Q: The target is a bacterial PD(D/E)XK endonuclease domain-containing protein, possibly just one domain of it: MGNIGLYYVSYRLSQLGWNVMPTARNAKGIDLIAYSLEGPSYVGIQVKSLSKRNAVPLGTNLNKITGDYWVIVYRVVDNPVAFVMTPNEVKQLATRTERSNRVSYWLEPKHYDVDQFRGVWCRIKAQ

The starting design is an 84-residue minibinder: LPAAVRYYLSLSAADFEREFAAILRDQERSERRALRYLDALGITDSGGTDDPDVMTPRVLRKGFRVERRQSYNVYQALLRRINQ

Predicted starting complex, target first:
């Protein structure tokens, strides 16, 4: 499932003119490097693949959410839907949960599955 | 620069070449896994579409060919910076 989601994002970006290389073995928390020949410029992208419209686990420390863009994709085989966000937007929209003195963060579908982010591949730009 | 780019630029050319070989092997494994997954679901080629929202074996194979070519472009760009 995750492999197909990463491929899907790669392919959509390639259709828009990016040269895209996946990293090996989760290089520094970035799944894809997108490269523009016209810069040159590099953009680091993290991809979260989901089988269903579920919350994305963000861990216990929001400061570890890095990269230039976060792309969430669900239903990757059957009518995939993608959401293009930034790390700052992910952190700002995170839901904090506390259970038995343990804190965790989640990005809920009600916060990412919105028109602002849905299918907006053009948000991904070189700086 | 993205952290992954800084990491690759910190490697020797020989080490980065080894990393790129690993990236290519991962792409091949991913393609095989994805094709097996489609086969298990009974998804076949049912026309001549190149729409990535219609995930068929033909679309998948084409996409992985493109990904390999584009990965080489990024690799060459980074390798040039390592060797400067």
């Amino acid at each position: 499932m995750g492999n197909i989601g990463l491929y899907y994002v790669s392919y959509r970006l390639s259709q828009l003119g990016w040269n895209v290389m996946p990293t090996a073995r989760n290089a520094k928390g970035i799944d894809l490097i997108a490269y523009s020949l016209e810069g040159p410029s590099y953009v680091g992208i993290q991809v979260k693949s989901l089988s269903k419209r579920n919350a994305v686990p963000l861990g216990t420390n929001l400061n570890k959410i890095t990269g230039d863009y976060w792309v969430i994709v669900y239903r990757v085989v059957d009518n995939p839907v993608a959401f293009v966000m930034t790390p700052n937007e992910v952190k700002q929209l995170a839901t904090r949960t506390e259970r038995s003195n343990r804190v965790s963060y989640w990005l809920e579908p009600k916060h990412y599955d919105v028109d602002q982010f849905r299918g907006v591949w053009c948000r991904i730009k070189a700086q | 620069l993205p952290a992954a780019v800084r990491y690759y630029l910190s490697l020797s050319a020989a080490d980065f070449e080894r990393e790129f070989a690993a990236i290519l092997r991962d792409q091949e494994r991913s393609e095989r896994r994805a094709l097996r997954y489609l086969d298990a679901l009974g998804i076949t080629d049912s026309g001549g579409t190149d729409d990535p929202d219609v995930m068929t074996p033909r679309v998948l194979r084409k996409g992985f060919r493109v990904e390999r070519r584009q990965s080489y472009n990024v690799y060459q760009a980074l390798l040039r910076r390592i060797n400067q």

Where do they meet?

A: The binder's three helices cover a site running from a target helix bearing Ile4, Tyr7, Tyr8 and Tyr11 to strands bearing Asn19 through Pro22, Ile33, Tyr35 and Tyr42. All structures and binding outcomes here are computed predictions, not experimental findings.

Q: Does the p.Glu19Gly variant enhance binding to the target?

A: No, it greatly reduces predicted binding. Glu19, in binder helix 2, only grazes target Ala24, and glycine makes no lasting contact, while binder Leu38 gains one with target Val77. These contacts hardly explain the drop; glycine's flexibility may destabilize the helix.

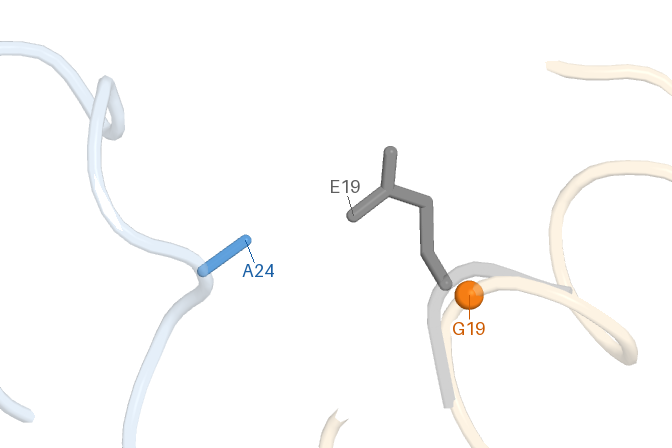
The p.Glu19Gly site near target Ala24, with the old residue gray, the new orange and the target's blue. Dashes in these pictures mark polar contacts in a single prediction; the text goes by what most predictions agree on, which may be fewer bonds.

Q: Is p.Phe64Glu predicted to strengthen or weaken binding?

A: To weaken it severely. Phe64, in binder helix 3, rests against target Tyr7, and with glutamate the binder cannot be placed reliably. A charged carboxylate is probably a poor substitute for a ring packed against another ring.

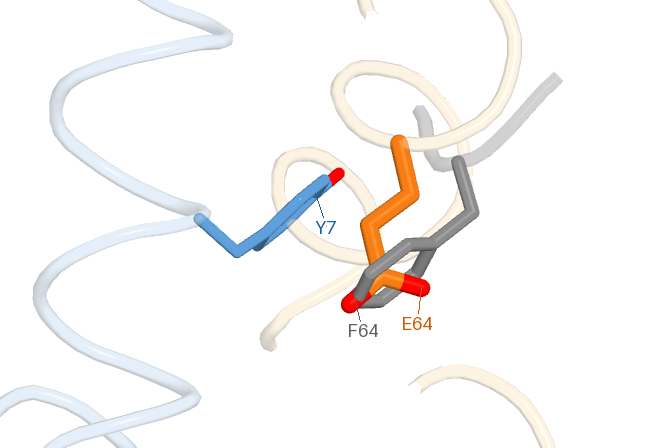
The p.Phe64Glu variant laid onto the earlier design's pose, beside target Tyr7.

Q: True or false: p.Met55Glu would boost affinity.

A: False; predicted affinity falls sharply. Met55, in the binder loop before helix 3, also lies against target Tyr7, and the variant has no trustworthy bound arrangement. This patch seems to prefer a nonpolar side chain to a charge that must shed water.

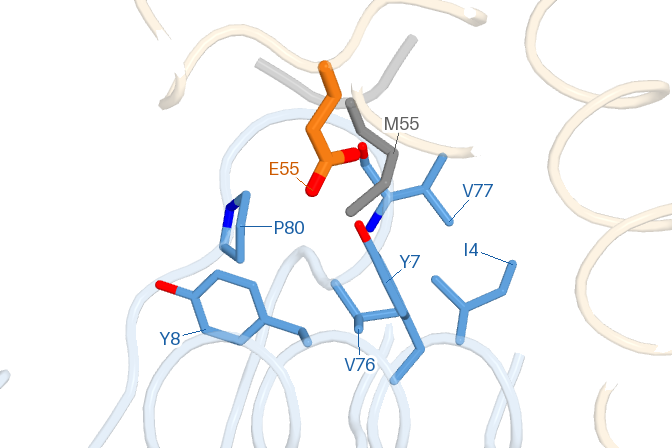
The p.Met55Glu site among target Ile4, Tyr7, Tyr8 and Val77.

Q: What outcome would you anticipate from p.Ser71Arg?

A: Essentially no change in predicted binding. Ser71, in binder helix 3, hydrogen-bonds to the backbone of target Val20 and touches target Met21. Arginine keeps both partners, bonding through its own backbone, which may be why the side chain matters little. New hydrogen bonds from binder helix 2 to target Tyr7 bring no net benefit.

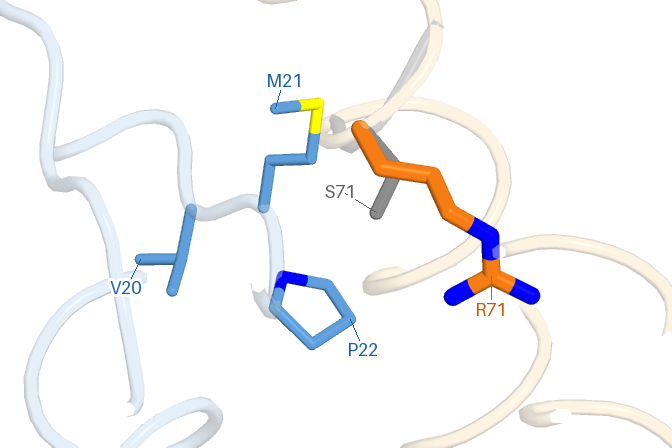
The p.Ser71Arg site with target Val20, Met21 and Pro22.

Q: Does p.Leu60Phe give stronger binding than the best design so far?

A: No, modelled binding weakens, so the starting design still leads. Leu60, in binder helix 3, contacts target Tyr7, and phenylalanine reaches target Ile4 too. Elsewhere, binder Met55 gains target Tyr8 and binder Ala3 loses target Lys28. The bulkier ring may shift how the binder sits.

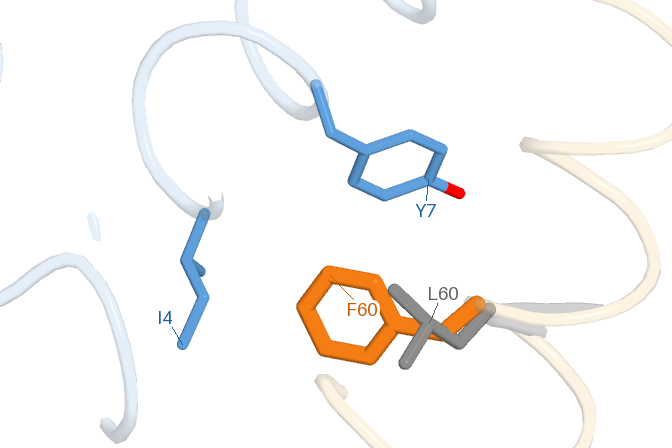
The p.Leu60Phe site with target Ile4 and Tyr7.

Q: In your opinion, does p.Leu1Met push affinity up or down?

A: Neither, by the prediction. Leu1, at the binder's tip, just brushes target Tyr42, and methionine finds no steady partner. Binder Ala3 and Ala4 lose touch with target Lys28 and Ala27, respectively, suggesting that those contacts contribute little.

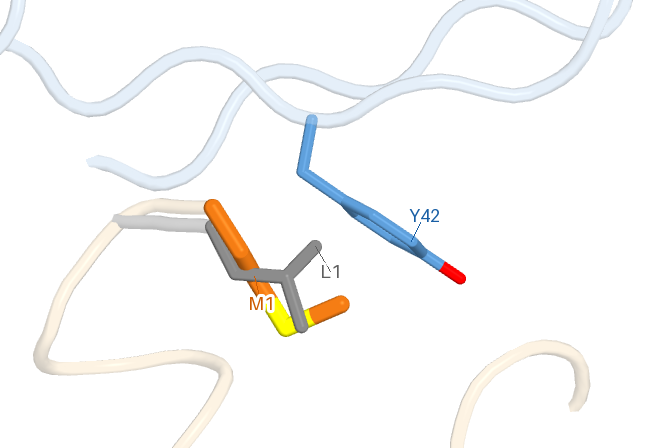
The p.Leu1Met site near target Tyr42.

Q: Does p.Arg81Glu enhance binding?

A: Yes, it enhances predicted binding, and this variant becomes the best design so far. Arg81, late in binder helix 3, scarcely reaches target Tyr42, whereas glutamate hydrogen-bonds to it. A carboxylate is a good acceptor for a tyrosine hydroxyl, which plausibly explains the gain.

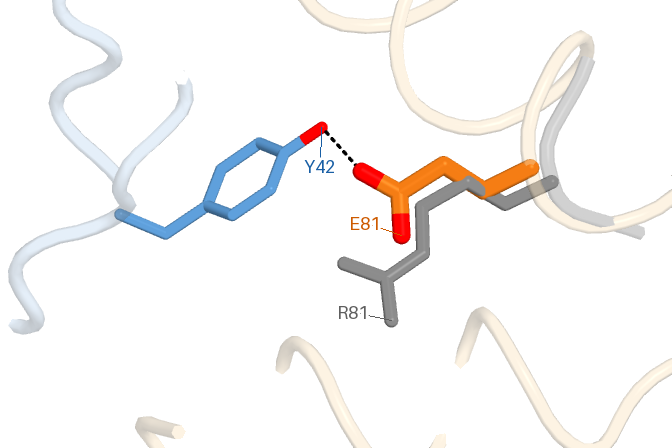
The p.Arg81Glu site with target Tyr42.

Q: Is p.Asp26Glu expected to strengthen or weaken binding?

A: Neither; predicted binding stays about the same. Asp26, in binder helix 2, skims target Ala24 and Arg25, and the longer glutamate holds no stable contact. Keeping the same charge at the rim apparently changes little.

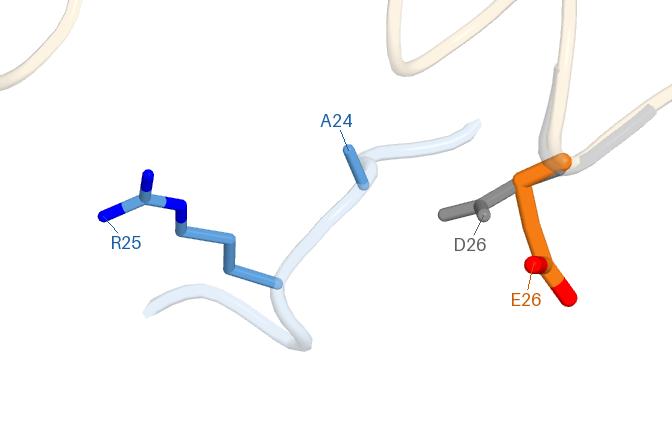
The p.Asp26Glu site near target Ala24 and Arg25.

Q: True or false: p.Gln70Leu would raise affinity.

A: False; computed affinity stays level. Gln70, in binder helix 3, hydrogen-bonds to the backbone of target Trp18 and touches target Asn19. Leucine gives up that bond but lies against target Ser14, Asn19 and Val20, so broader packing may offset the loss.

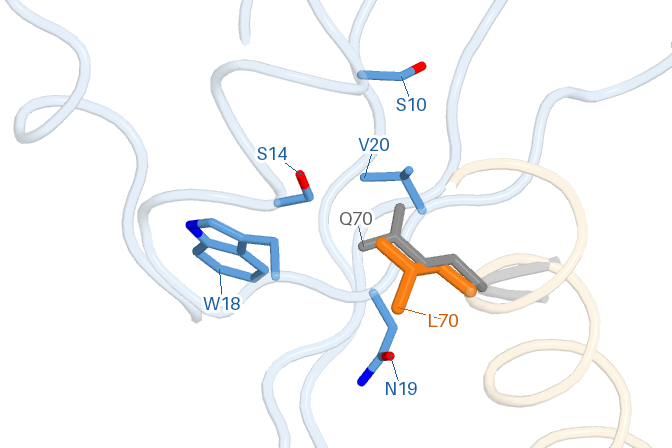
The p.Gln70Leu site with target Ser14, Trp18, Asn19 and Val20.

Q: What would you expect from p.Gly63Met?

A: A predicted improvement, carried forward with p.Arg81Glu. Gly63, in binder helix 3, hardly meets target Tyr7, while methionine nestles against target Tyr7, Tyr8 and Tyr11. Its flexible, nonpolar side chain probably fills space among the rings, and it also suits a helix better than glycine. The neighbors rearrange: binder Met55 and Leu60 leave target Tyr7, binder Ser30 and Glu67 now touch it, and Glu67 hydrogen-bonds to target Ser10.

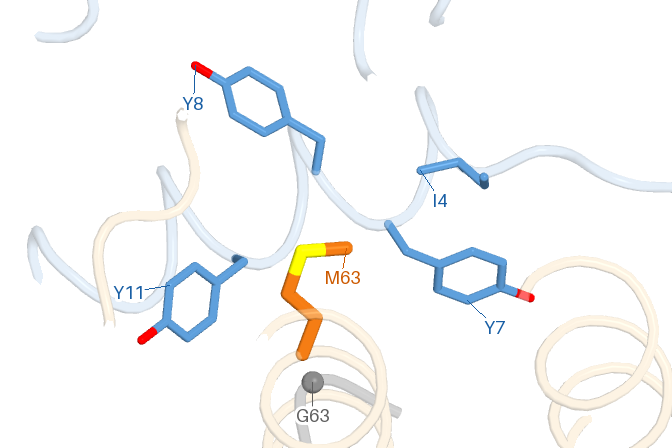
The p.Gly63Met site with target Ile4, Tyr7, Tyr8 and Tyr11.

Q: With binder Met63 in place, does p.Gln70Leu give stronger binding than the best design so far?

A: No, predicted binding roughly matches it. Here binder Gln70 contacts target Ser14, Asn19 and Val20. Leucine keeps Ser14 and Asn19, while binder Ser71 gains a hydrogen bond to the target's Val20 backbone. Either side chain seems acceptable, and glutamine stays.

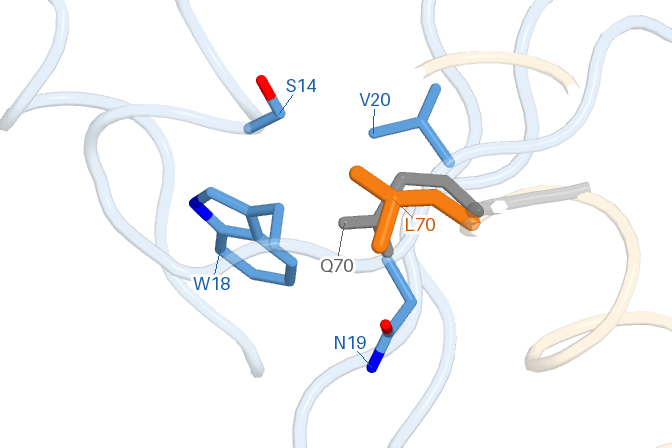
The p.Gln70Leu site beside target Ser14, Trp18, Asn19 and Val20.

Q: Do you think p.Ala34Asp moves affinity up or down?

A: In neither direction, as modelled. Ala34, in binder helix 2, sits against target Ile4. Aspartate keeps that contact, adds target Gly2 and hydrogen-bonds to the backbone of target Asn3 and Ile4. However, binder Tyr37 loses target Ile4 and binder Glu67 loses its bond to target Ser10, so gains and losses may cancel.

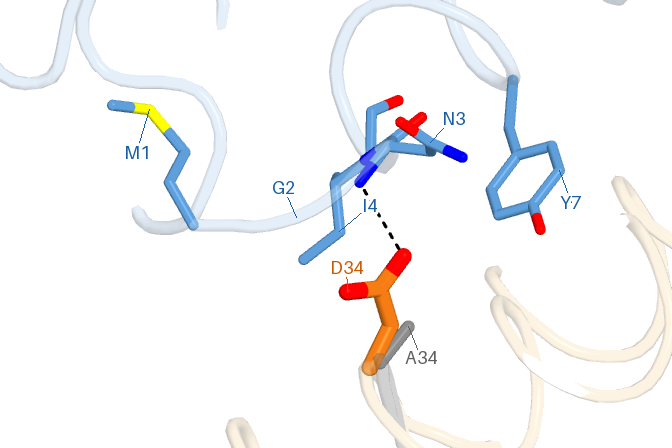
The p.Ala34Asp site with target Gly2, Asn3 and Ile4.

Q: Does the p.Glu67Ser variant enhance binding?

A: Yes, predicted binding improves, and the mutation joins the best design so far. Glu67, in binder helix 3, touches target Tyr7 and Pro22 and bonds to target Ser10; serine keeps only Tyr7. Binder Gln27 replaces Ser30 against target Tyr7, and binder Lys62 gains target Tyr11. Possibly, holding a charge in the interface costs more than its hydrogen bond repays.

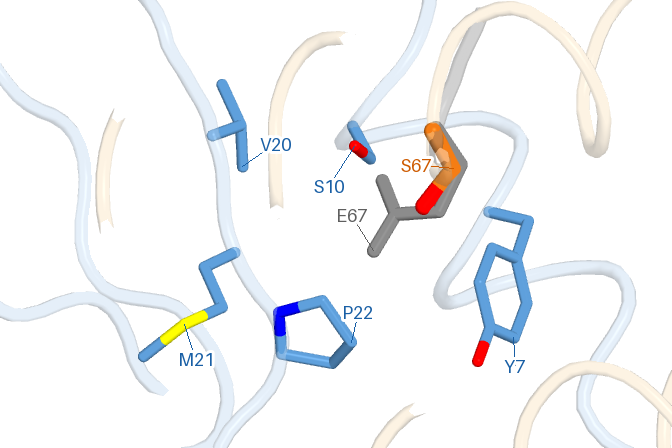
The p.Glu67Ser site with target Tyr7, Ser10 and Pro22.

Q: Is p.Ala34Pro predicted to strengthen or weaken binding?

A: To weaken it drastically. Binder Ala34 touches target Ile4, but with proline the binding geometry is uncertain. Since aspartate is tolerated here, the likely problem is the backbone: proline lacks the amide hydrogen for helical bonding and may kink helix 2.

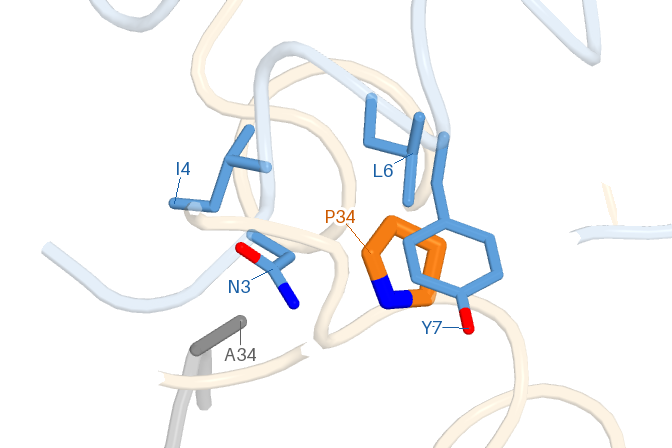
The p.Ala34Pro variant laid onto the earlier design's pose, with target Asn3, Ile4, Leu6 and Tyr7.

Q: True or false: p.Ala77Glu would boost affinity.

A: False; predicted affinity holds steady. Alanine and glutamate at this spot in binder helix 3 both lean on target Tyr35, and binder Glu81 adds packing against target Tyr42. There appears to be room for a longer, charged side chain, but no reward.

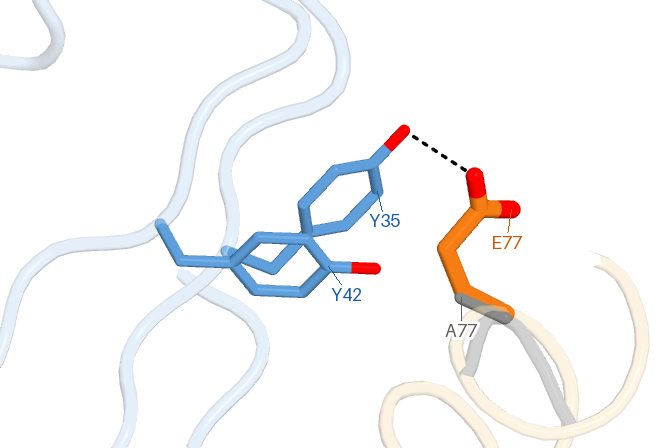
The p.Ala77Glu site with target Tyr35 and Tyr42.

Q: What outcome would you anticipate from p.Gln27Leu?

A: Essentially no change in computed binding. Gln27, in binder helix 2, lies against target Tyr7 and Pro22, as does leucine, and binder Ser30 regains target Tyr7. The two side chains are similar in size, which may count for more here than polarity.

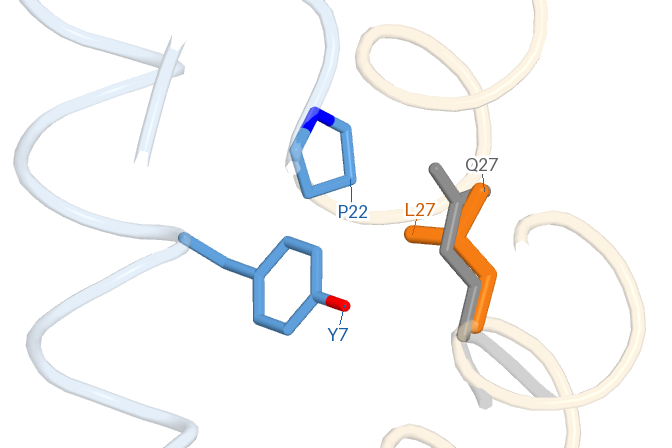
The p.Gln27Leu site with target Tyr7 and Pro22.

Q: Does p.Val74Ile give stronger binding than the best design so far?

A: No, predicted binding is far weaker. Val74, in binder helix 3, sits on target Asn19, Val20 and Met21, and no dependable complex emerges with isoleucine. The fit against this strand may be too snug for even one extra carbon.

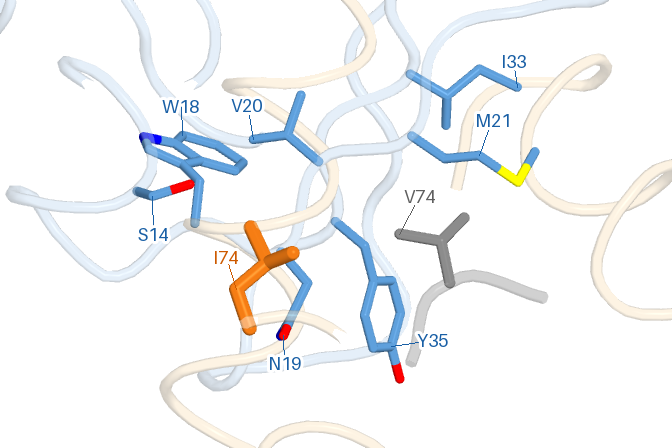
The p.Val74Ile variant laid onto the earlier design's pose, with target Asn19, Val20, Met21, Ile33 and Tyr35.

Q: In your view, does p.Gln27Tyr push affinity up or down?

A: Down, according to the prediction. Like binder Gln27, tyrosine contacts target Tyr7 and Pro22, but its surroundings shift. Binder Ser67 trades target Tyr7 for a hydrogen bond to target Ser10, and binder Pro52 and Leu60 lose target Tyr8 and Ile4, respectively. Given that leucine is tolerated, the ring's bulk is the likely cause.

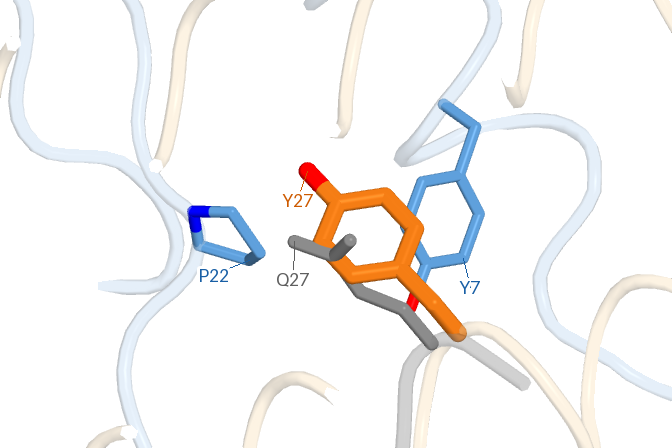
The p.Gln27Tyr site with target Tyr7 and Pro22.

Q: Does p.Leu78Met enhance binding?

A: No, predicted binding is practically unaltered, so leucine stays. Leu78, in binder helix 3, rests on target Tyr42, and methionine also reaches target Ile33. The added contact may only repay the cost of ordering a more flexible side chain.

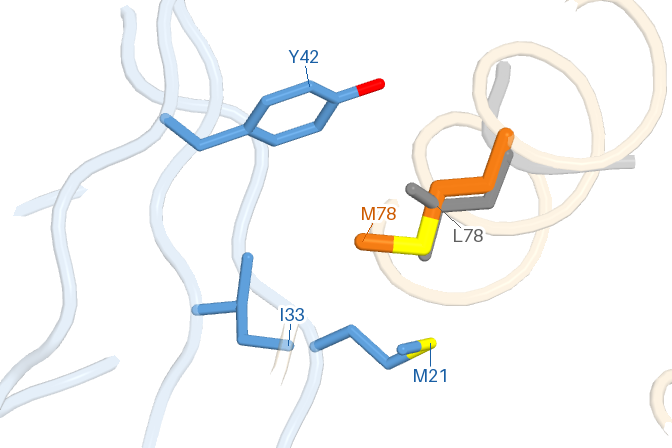
The p.Leu78Met site with target Met21, Ile33 and Tyr42.

Q: Which design is best overall?

A: The p.Gly63Met/p.Glu67Ser/p.Arg81Glu variant, predicted to bind far better than the starting design. Its sequence is: LPAAVRYYLSLSAADFEREFAAILRDQERSERRALRYLDALGITDSGGTDDPDVMTPRVLRKMFRVSRRQSYNVYQALLREINQ

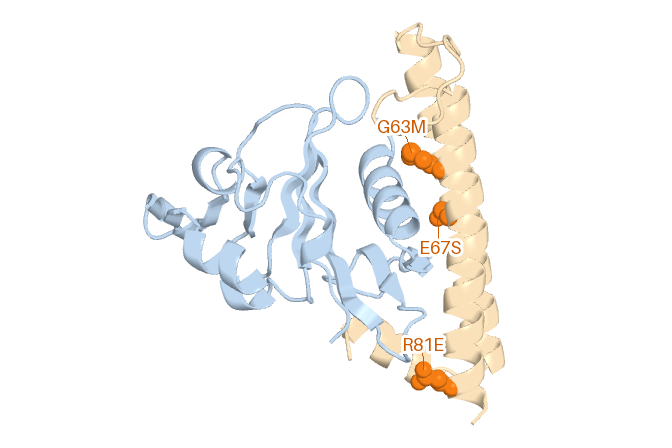
The whole final complex, with the target pale blue, the binder pale orange and the side chains of p.Gly63Met/p.Glu67Ser/p.Arg81Glu as orange spheres.

Q: What does this target want from a binder?

A: The predictions favor nonpolar cover for the target helix. Binder Met63 lies among target Tyr7, Tyr8 and Tyr11, binder Phe64 meets target Tyr7, and binder Met55 and Leu60 cover target Ile4. Nearby, they favor small, neutral serine over glutamate at binder position 67, and a medium-sized glutamine or leucine at 27.

Along the target strands, they favor compact valine at binder position 74 and a hydrogen-bond acceptor, glutamate, at 81 facing target Tyr42. Binder positions 70, 71, 77 and 78 accept the alternatives tried without benefit. Binder helix 1 against target Met21 and Ile33, and the salt bridge from binder Asp53 to target Arg12, also belong to the modelled interface, though no variant tests them.

The predictions disfavor negative charge at binder positions 55 and 64, the bulkier tyrosine at 27, phenylalanine at 60 and isoleucine at 74, and helix-disrupting glycine at 19 or proline at 34. Extra contacts alone do not assure better predicted binding; a side chain apparently has to suit both the space and the chemistry around it.